# Shaping a minibinder for a bacterial reactive intermediate/imine deaminase

The binder covers a patch of the bacterial reactive intermediate/imine deaminase where a helix runs alongside surface loops. The helix offers a tryptophan among charged side chains, while the loops mix acidic and nonpolar residues.

Target sequence: MLEPIATADAPGAVGPYSQAVRAGDFVYVSGQLPLDPASGELLTGALASQTRRALWNVEAVLQAAGGTLNDVVKTTVYMSDLAHFAEMNGAYRECFGEHKPARAAVEVARLPKDAGVEIDAVAYLPHGN

Starting binder, 74 residues: SAAFRAMSKDEKVAALIALAREILASPRLPADYRPNMEQMLRSLEDHQRKGPKAKPGPYRSYHRVLRWVYDSIQ

Structure prediction before any mutation:
Amino acid sequence: MLEPIATADAPGAVGPYSQAVRAGDFVYVSGQLPLDPASGELLTGALASQTRRALWNVEAVLQAAGGTLNDVVKTTVYMSDLAHFAEMNGAYRECFGEHKPARAAVEVARLPKDAGVEIDAVAYLPHGN
Amino acid sequence: SAAFRAMSKDEKVAALIALAREILASPRLPADYRPNMEQMLRSLEDHQRKGPKAKPGPYRSYHRVLRWVYDSIQ
């Protein structure tokens, strides 16, 4: 059973996609940009700040599904420039704490809105908690 | 928290503004957190100016983030 997830707590979907979709026990979170969830404006500046904003948006979507970042099993981190990998990695570690999801991190030619980072996630949220 | 959830919309917005301002006034706030805090404060202040006609805001997400930051700089 496929269940779309929507919340005002994360940046709104601005195209033909959902913020997340639940498929059975798994929640697939769309790539999150470092946008303010109220205004939709991109947070510019330090890559660490952008990474936190993106992960806070991932968590806001997960909380609408009843989860947190501790339920994430896989992330993909898209970066416009891997020269900032250490900054991304530091902020990522702060957000996940002791939890260590599977991860890919890659450099891409360009991200929407010229963001420095985008992060998607898959979470494991079995029904009945 | 239960106290925050029980607040009216106007009370929630006012509480979030006060918390954001307290965080931004702290000498312990790391510099690379300031852009996020300032952006949230601007969004909350704009929301407050619009009053009852404002679209639903991300009050739960803002509360979680602001609480986390506040607790981390004590």

All structures and binding effects here are computed estimates that experiments have yet to confirm. Each mutant makes one replacement in the binder and is compared with its parent, the best design so far.

## 1. p.Gln39Phe

Problem: What does phenylalanine do in place of Gln39, on the binder's third helix?

Solution: Computed binding goes down, so glutamine stays. Gln39 rests against target Asp36 and hydrogen-bonds to the backbone of target Glu41. Phenylalanine spreads over target Asp36, Glu41, Leu42 and Leu43, but the broader contact apparently does not repay the lost bond.

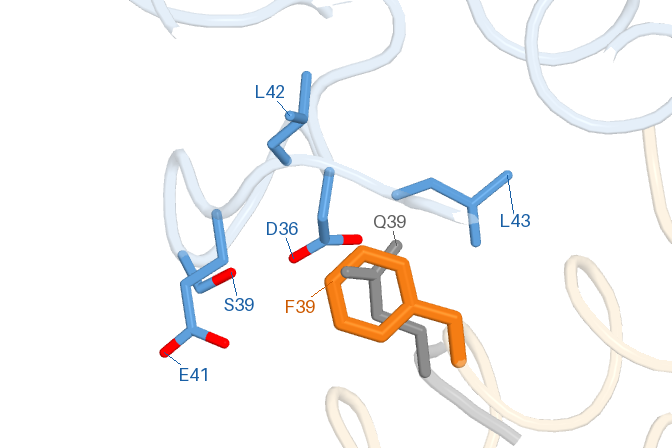
The p.Gln39Phe site, with the old side chain gray, the new one orange, and target residues including Asp36, Glu41 and Leu43 blue. The close-ups each come from a single predicted structure, whose polar contacts are dashed; the description keeps to bonds found in a majority of the models.

## 2. p.Ser43Gln

Problem: How does glutamine compare with Ser43, one turn farther along?

Solution: Predicted affinity falls sharply, and serine is kept. Its hydroxyl hydrogen-bonds to target Asp36, whereas the mutant cannot be placed reliably on the target. Glutamine can also donate hydrogen bonds, so its extra length may be the difficulty.

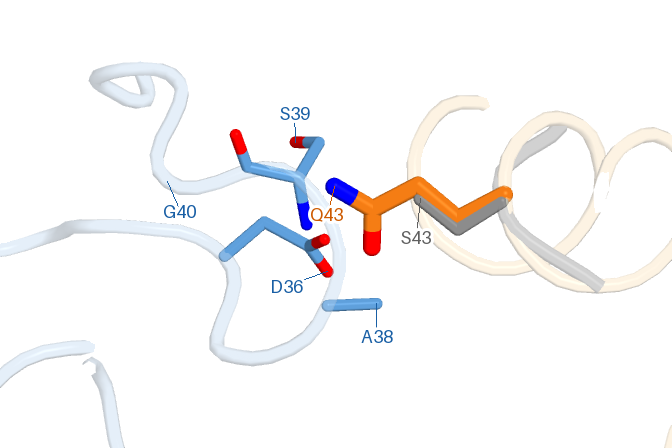
The p.Ser43Gln mutant laid onto the earlier pose, beside target Asp36, Ala38 and Ser39.

## 3. p.Tyr59Arg

Problem: What happens when arginine replaces Tyr59, at the start of the binder's fourth helix?

Solution: This mutant is much less likely to bind, by the model, and is set aside. Tyr59 only grazes target Asp9, yet arginine leaves no dependable bound arrangement. So light a contact does not explain the loss.

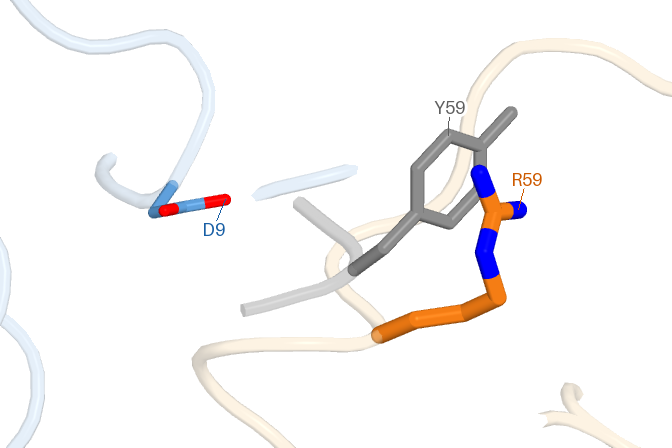
The p.Tyr59Arg replacement near target Asp9.

## 4. p.Trp68Arg

Problem: What does arginine do in place of Trp68, later in that helix?

Solution: Predicted affinity rises, and Arg68 is carried forward. The binder's tryptophan lies against target Trp56, while arginine forms a salt bridge with target Glu59. Pairing opposite charges seems worth more at this position than contact between aromatic rings.

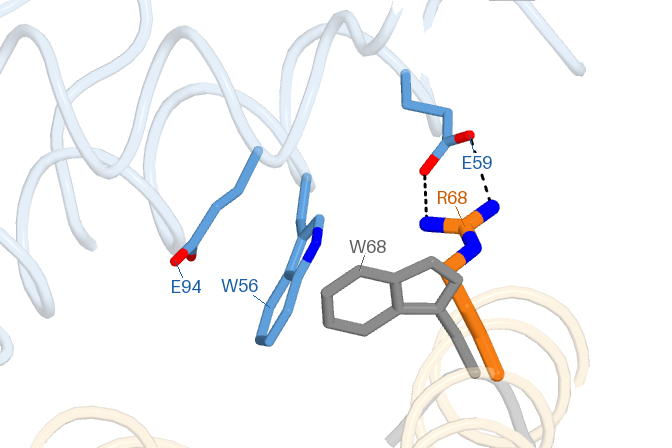
The p.Trp68Arg replacement with target Trp56, Glu59 and Glu94.

## 5. p.Met37Phe

Problem: How does the third helix respond to phenylalanine in place of Met37?

Solution: Computed binding drops steeply, so methionine remains. Met37 nestles against target Trp56, but the mutant finds no convincing fit. Both side chains are nonpolar, which suggests that shape matters: methionine can bend around a ring where rigid phenylalanine may not.

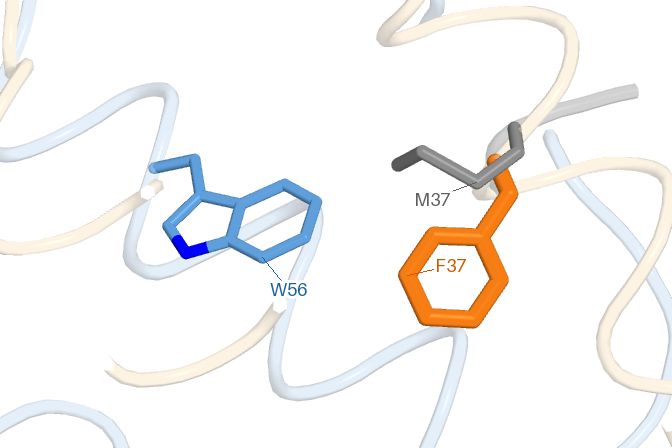
The p.Met37Phe replacement beside target Trp56.

## 6. p.Ser61Lys

Problem: What follows when lysine replaces Ser61, early in the fourth helix?

Solution: The replacement is expected to hurt badly and is dropped. Ser61 sits against target Asp9, with hydrogen bonds involving the backbone of each residue. With lysine, the binder's placement becomes uncertain, perhaps because a long side chain prevents such a close approach.

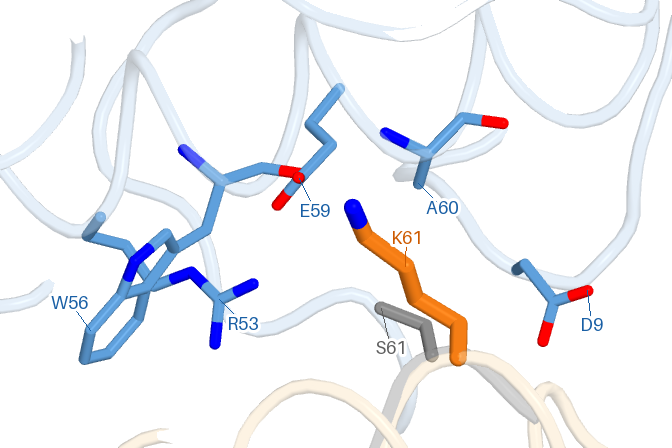
The p.Ser61Lys mutant laid onto the earlier pose, with target Asp9, Arg53 and Trp56.

## 7. p.Gln39His

Problem: How does histidine, a polar ring, fare in place of binder Gln39?

Solution: Predicted affinity falls, and glutamine is retained. Histidine preserves the contacts Gln39 now makes with target Asp36 and Leu43, but loses the hydrogen bond to the backbone of target Glu41. As with phenylalanine, that missing bond is a plausible cause.

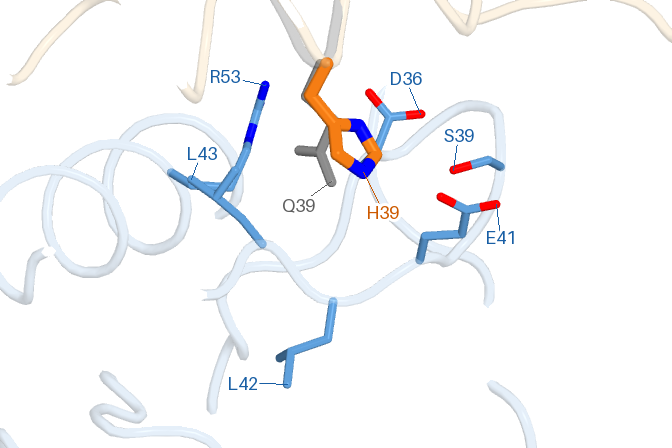
The p.Gln39His replacement among target Asp36, Glu41 and Leu43.

## 8. p.Asp32Tyr

Problem: What does tyrosine do in place of Asp32, early in the third helix?

Solution: Computed binding is about the same, so aspartate stays. Tyrosine keeps a backbone hydrogen bond to target Arg52, but gives up the salt bridge to it and the bond to target Ser49. Binder Ser61 also loses its bond to the backbone of target Asp9. The contacts do not show what offsets these losses.

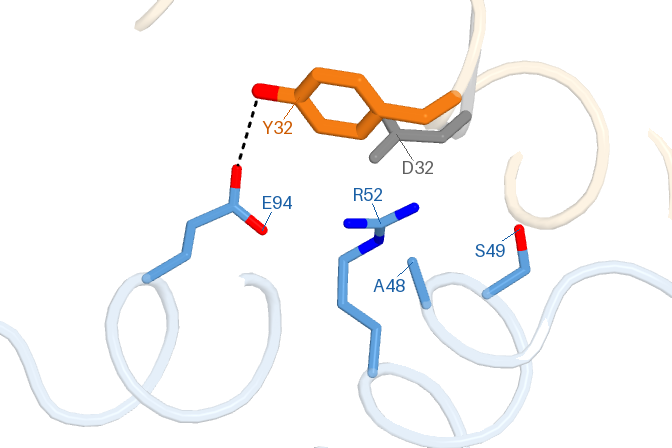
The p.Asp32Tyr replacement with target Ala48, Ser49 and Arg52.

## 9. p.Arg60Asn

Problem: What is the effect of asparagine in place of Arg60, near the start of the fourth helix?

Solution: The mutant is more likely to bind, by the model, and becomes the best design so far. The backbone hydrogen bond to target Asp9 survives, while arginine's salt bridge to that residue disappears, as does binder Val69's contact with target Trp56. These changes leave the gain unexplained, but suggest that this salt bridge is dispensable.

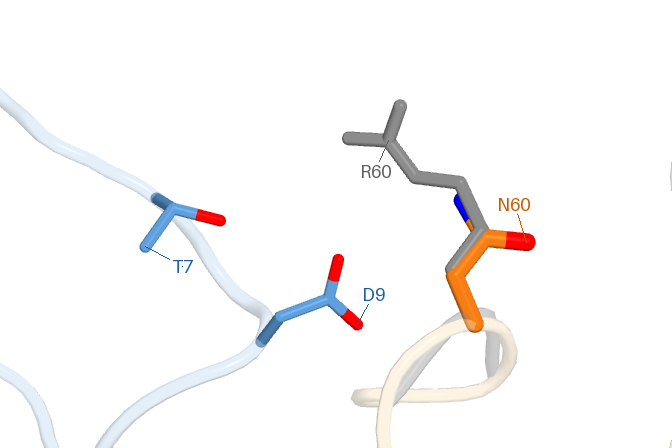
The p.Arg60Asn replacement near target Thr7 and Asp9.

## 10. p.Asp32Ala

Problem: What happens when binder Asp32 is shortened to alanine?

Solution: Predicted affinity falls a long way, and Asp32 is kept. Aspartate bonds through its backbone to target Ser49 and Arg52 and pairs with the latter's charge; alanine yields no trustworthy complex. Since tyrosine is tolerated, the position may need a larger, polar side chain more than a negative charge.

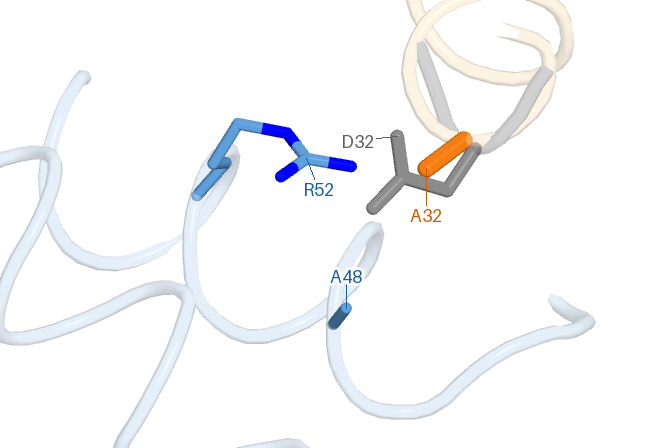
The p.Asp32Ala replacement beside target Ala48 and Arg52.

## 11. p.Ser61Pro

Problem: How does proline compare with binder Ser61?

Solution: Computed binding goes far down, so serine stays. Proline still touches target Asp9, but binder positions 60 and 61 both lose their backbone hydrogen bonds to it. Proline has no backbone NH to donate, which probably spoils the way this end of the helix holds the acidic side chain.

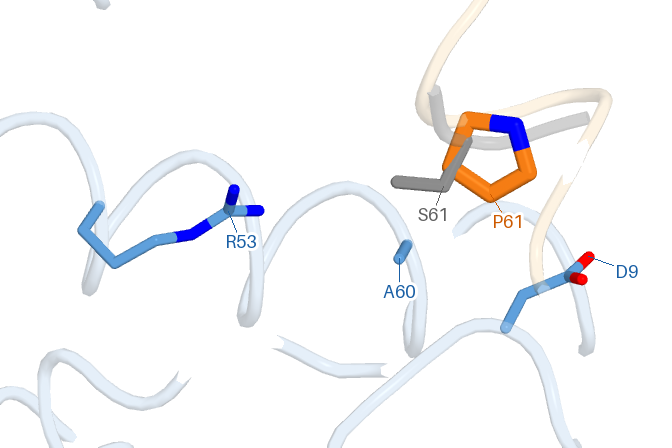
The p.Ser61Pro replacement with target Asp9, Arg53 and Ala60.

## 12. p.Arg42Tyr

Problem: What does tyrosine do in place of Arg42, on the third helix?

Solution: Predicted affinity is essentially unchanged, and arginine remains. Neither side chain makes a lasting contact with the target, which may be why such different chemistries perform alike.

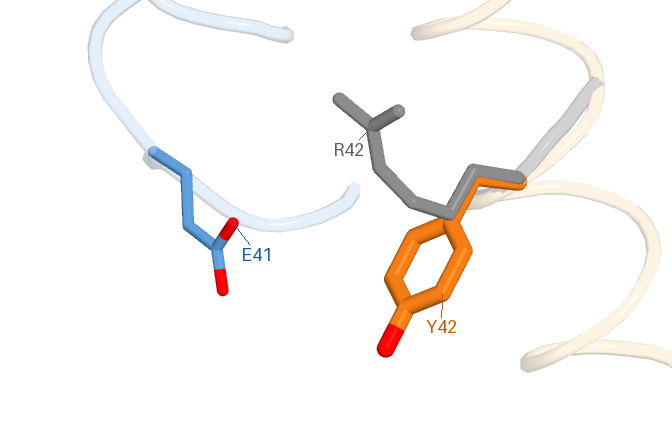
The p.Arg42Tyr replacement with target Glu41.

## 13. p.Ser43Ile

Problem: How does nonpolar isoleucine fare in place of binder Ser43?

Solution: By the model, this mutant is far less likely to bind, and it is discarded. Serine's hydrogen bond to target Asp36 has no counterpart in isoleucine, and no clear binding mode emerges. A branched hydrocarbon probably suits the space beside that carboxylate poorly.

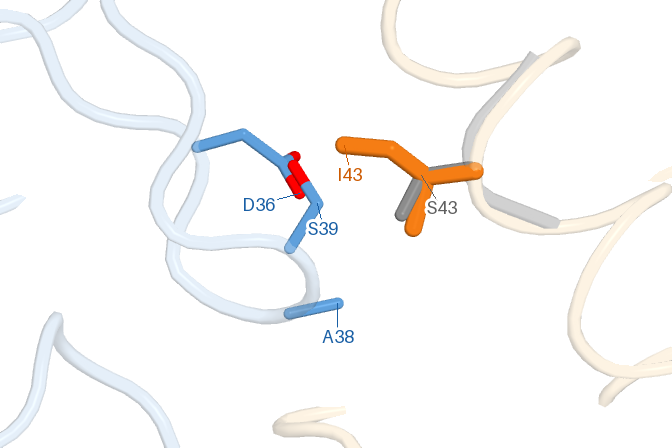
The p.Ser43Ile mutant laid onto the earlier pose, near target Asp36, Ala38 and Ser39.

## 14. p.Gly57Val

Problem: What follows when valine replaces Gly57, in the loop before the fourth helix?

Solution: The replacement is expected to hurt, so glycine stays. Glycine brushes target Ala8, whereas valine leans on target Ala38. Binder Asp32 and Val69 gain contacts with target Ala48 and Trp56, respectively. However, binder Asn60 and Ser61 lose their backbone bonds to target Asp9, and binder Arg64 no longer lies against target Glu59. Valine may reshape the loop and nudge the helix.

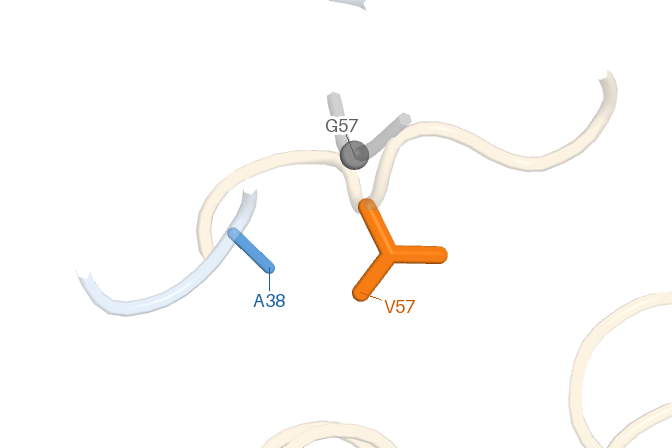
The p.Gly57Val replacement beside target Ala38.

## 15. p.Pro58Tyr

Problem: How does tyrosine compare with Pro58, in the same loop?

Solution: Computed binding holds roughly steady, and proline is retained. Proline touches target Asp9, Pro37 and Ala38. Tyrosine keeps the last of these and adds a hydrogen bond between its backbone and that of target Ala8. Binder Tyr62 also reaches target Ala38, and binder Val69 meets target Trp56, so gains and losses seem to balance.

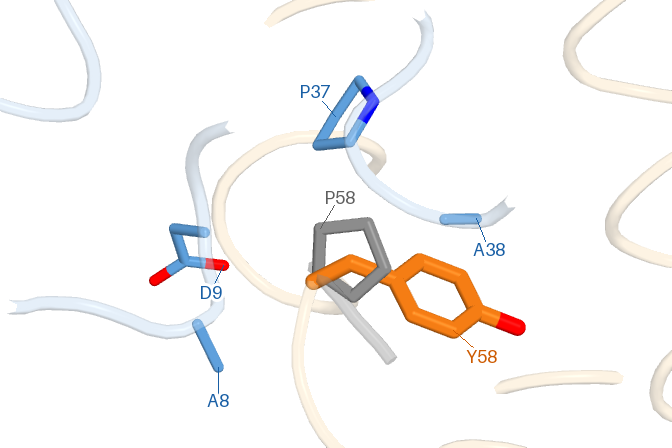
The p.Pro58Tyr replacement among target Ala8, Asp9, Pro37 and Ala38.

## 16. p.Ser43Asp

Problem: What does aspartate do in place of binder Ser43?

Solution: Predicted affinity plunges, so serine is kept. The binder docks differently, with position 43 hydrogen-bonding to target Ser49 instead of target Asp36. The acids may repel each other, and all the replacements tried here point to a need for a small hydrogen-bond donor.

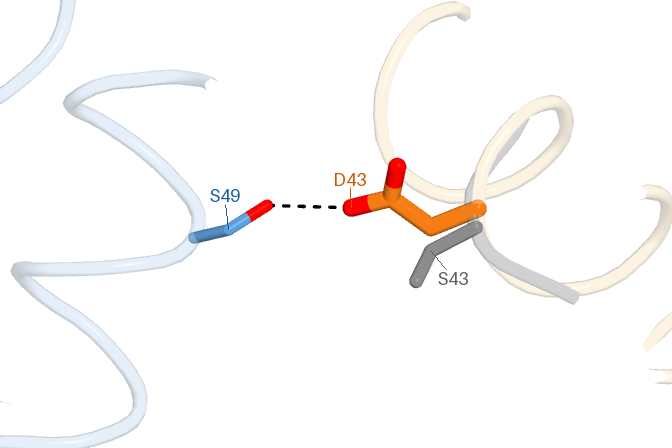
The p.Ser43Asp replacement near target Ser49, with the old binder laid onto the new pose.

## 17. p.Met40Arg

Problem: What happens when arginine replaces Met40, midway along the third helix?

Solution: Computed binding goes down severely, and methionine stays. Met40 only skims target Arg53 and Trp56, yet the mutant has no well-defined place on the target. A positive charge close to target Arg53 may be repelled, or the binder's own core may suffer.

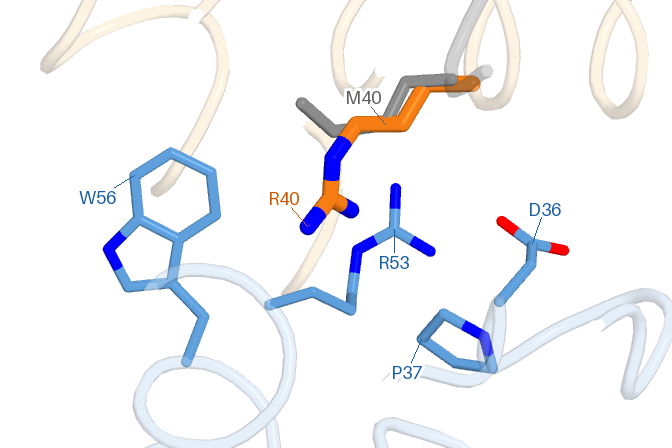
The p.Met40Arg replacement with target Asp36, Pro37, Arg53 and Trp56.

## 18. p.Asn36Asp

Problem: How does aspartate compare with Asn36, on the binder's third helix?

Solution: The replacement is expected to help and is carried forward. Asparagine touches target Ser49 and Trp56 and hydrogen-bonds to target Arg52 and the Ser49 backbone. Aspartate instead rests on target Leu43 and forms a salt bridge with target Arg53.

Nearby, binder Tyr33 gains a hydrogen bond to target Arg52 as binder Asp32 loses its backbone bond there, and binder Gln39 leaves target Leu43. Adding negative charge without bulk probably suits this basic stretch of the target.

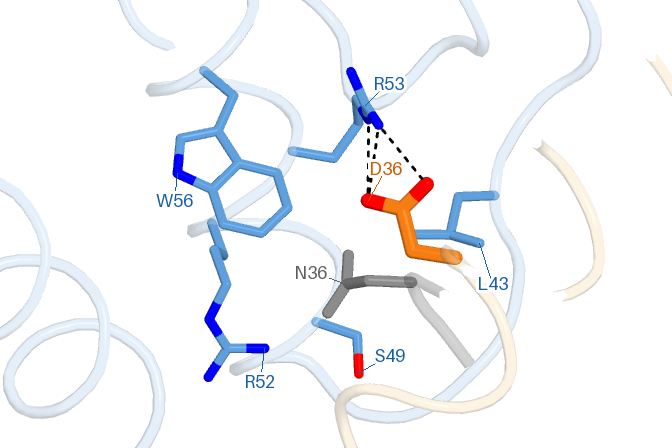
The p.Asn36Asp replacement among target Leu43, Ser49, Arg52, Arg53 and Trp56.

## 19. p.Asp36Glu

Problem: What follows when the binder's new Asp36 is lengthened to glutamate?

Solution: Predicted affinity falls sharply, so aspartate stays. Glutamate still touches target Leu43, but switches its salt bridge from target Arg53 to Arg52, bonds to target Ser49 and contacts target Trp56. Binder Asp32 and Gln39 recover the contacts they had just lost.

Meanwhile, binder Tyr33 loses its bond to target Arg52, and both it and binder Met37 come away from target Trp56. With the charge unchanged, the extra reach seems to displace useful neighbors.

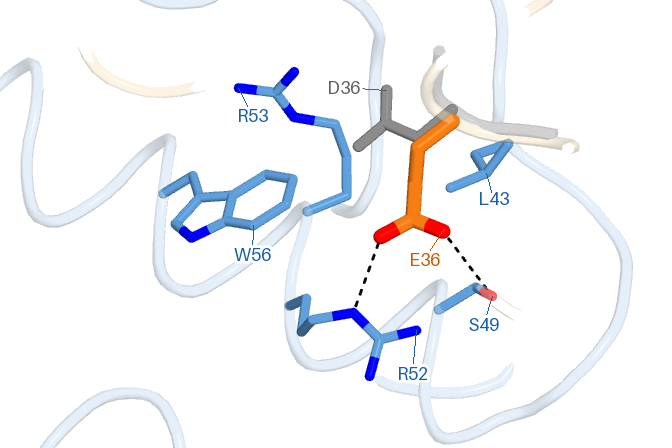
The p.Asp36Glu replacement among target Leu43, Ser49, Arg52, Arg53 and Trp56.

## The resulting design

The best design overall is mutant 18, which combines p.Trp68Arg, p.Arg60Asn and p.Asn36Asp. Its computed binding is far better than that of the starting binder, and its interface is predicted with confidence.

Final binder: SAAFRAMSKDEKVAALIALAREILASPRLPADYRPDMEQMLRSLEDHQRKGPKAKPGPYNSYHRVLRRVYDSIQ

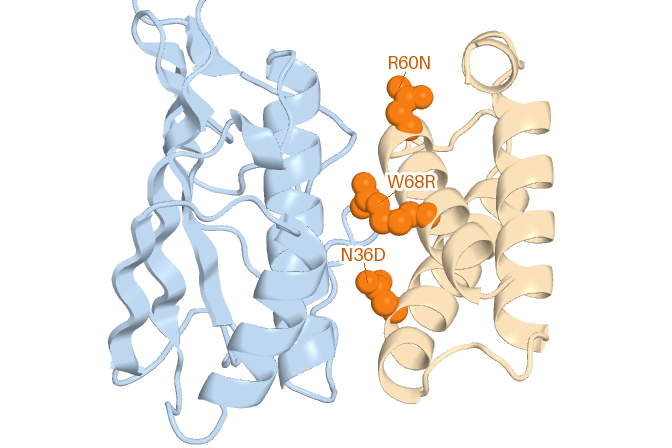
The final complex, with the target pale blue, the binder pale orange, and side chains that differ from the start as orange spheres.

## What does this target want from a binder?

Along the target helix, the predictions favor well-placed opposite charges: binder Arg68 for target Glu59, and binder Asp36 for target Arg53. Length matters too, since glutamate cannot stand in for that aspartate. Binder Asp32 pairs with target Arg52, in a position that accepts tyrosine but not alanine. Target Trp56 is covered by binder Tyr33, Met37, Val65 and Val69, with flexible methionine preferred to phenylalanine at 37.

At the target's acidic loops, the predictions favor compact polar residues and available backbone donors. Binder Ser43, joined by Tyr62, hydrogen-bonds to target Asp36, while binder Asn60 and Ser61 hold target Asp9 through their backbones. Glutamine is preferred to either ring tried at binder position 39, and glycine to valine at 57. Positions 42 and 58 tolerate tyrosine.

By the model, a binder should avoid larger or acidic side chains at 43, lysine or proline at 61, and arginine at 40 or 59, where even a residue with little target contact can be costly to replace.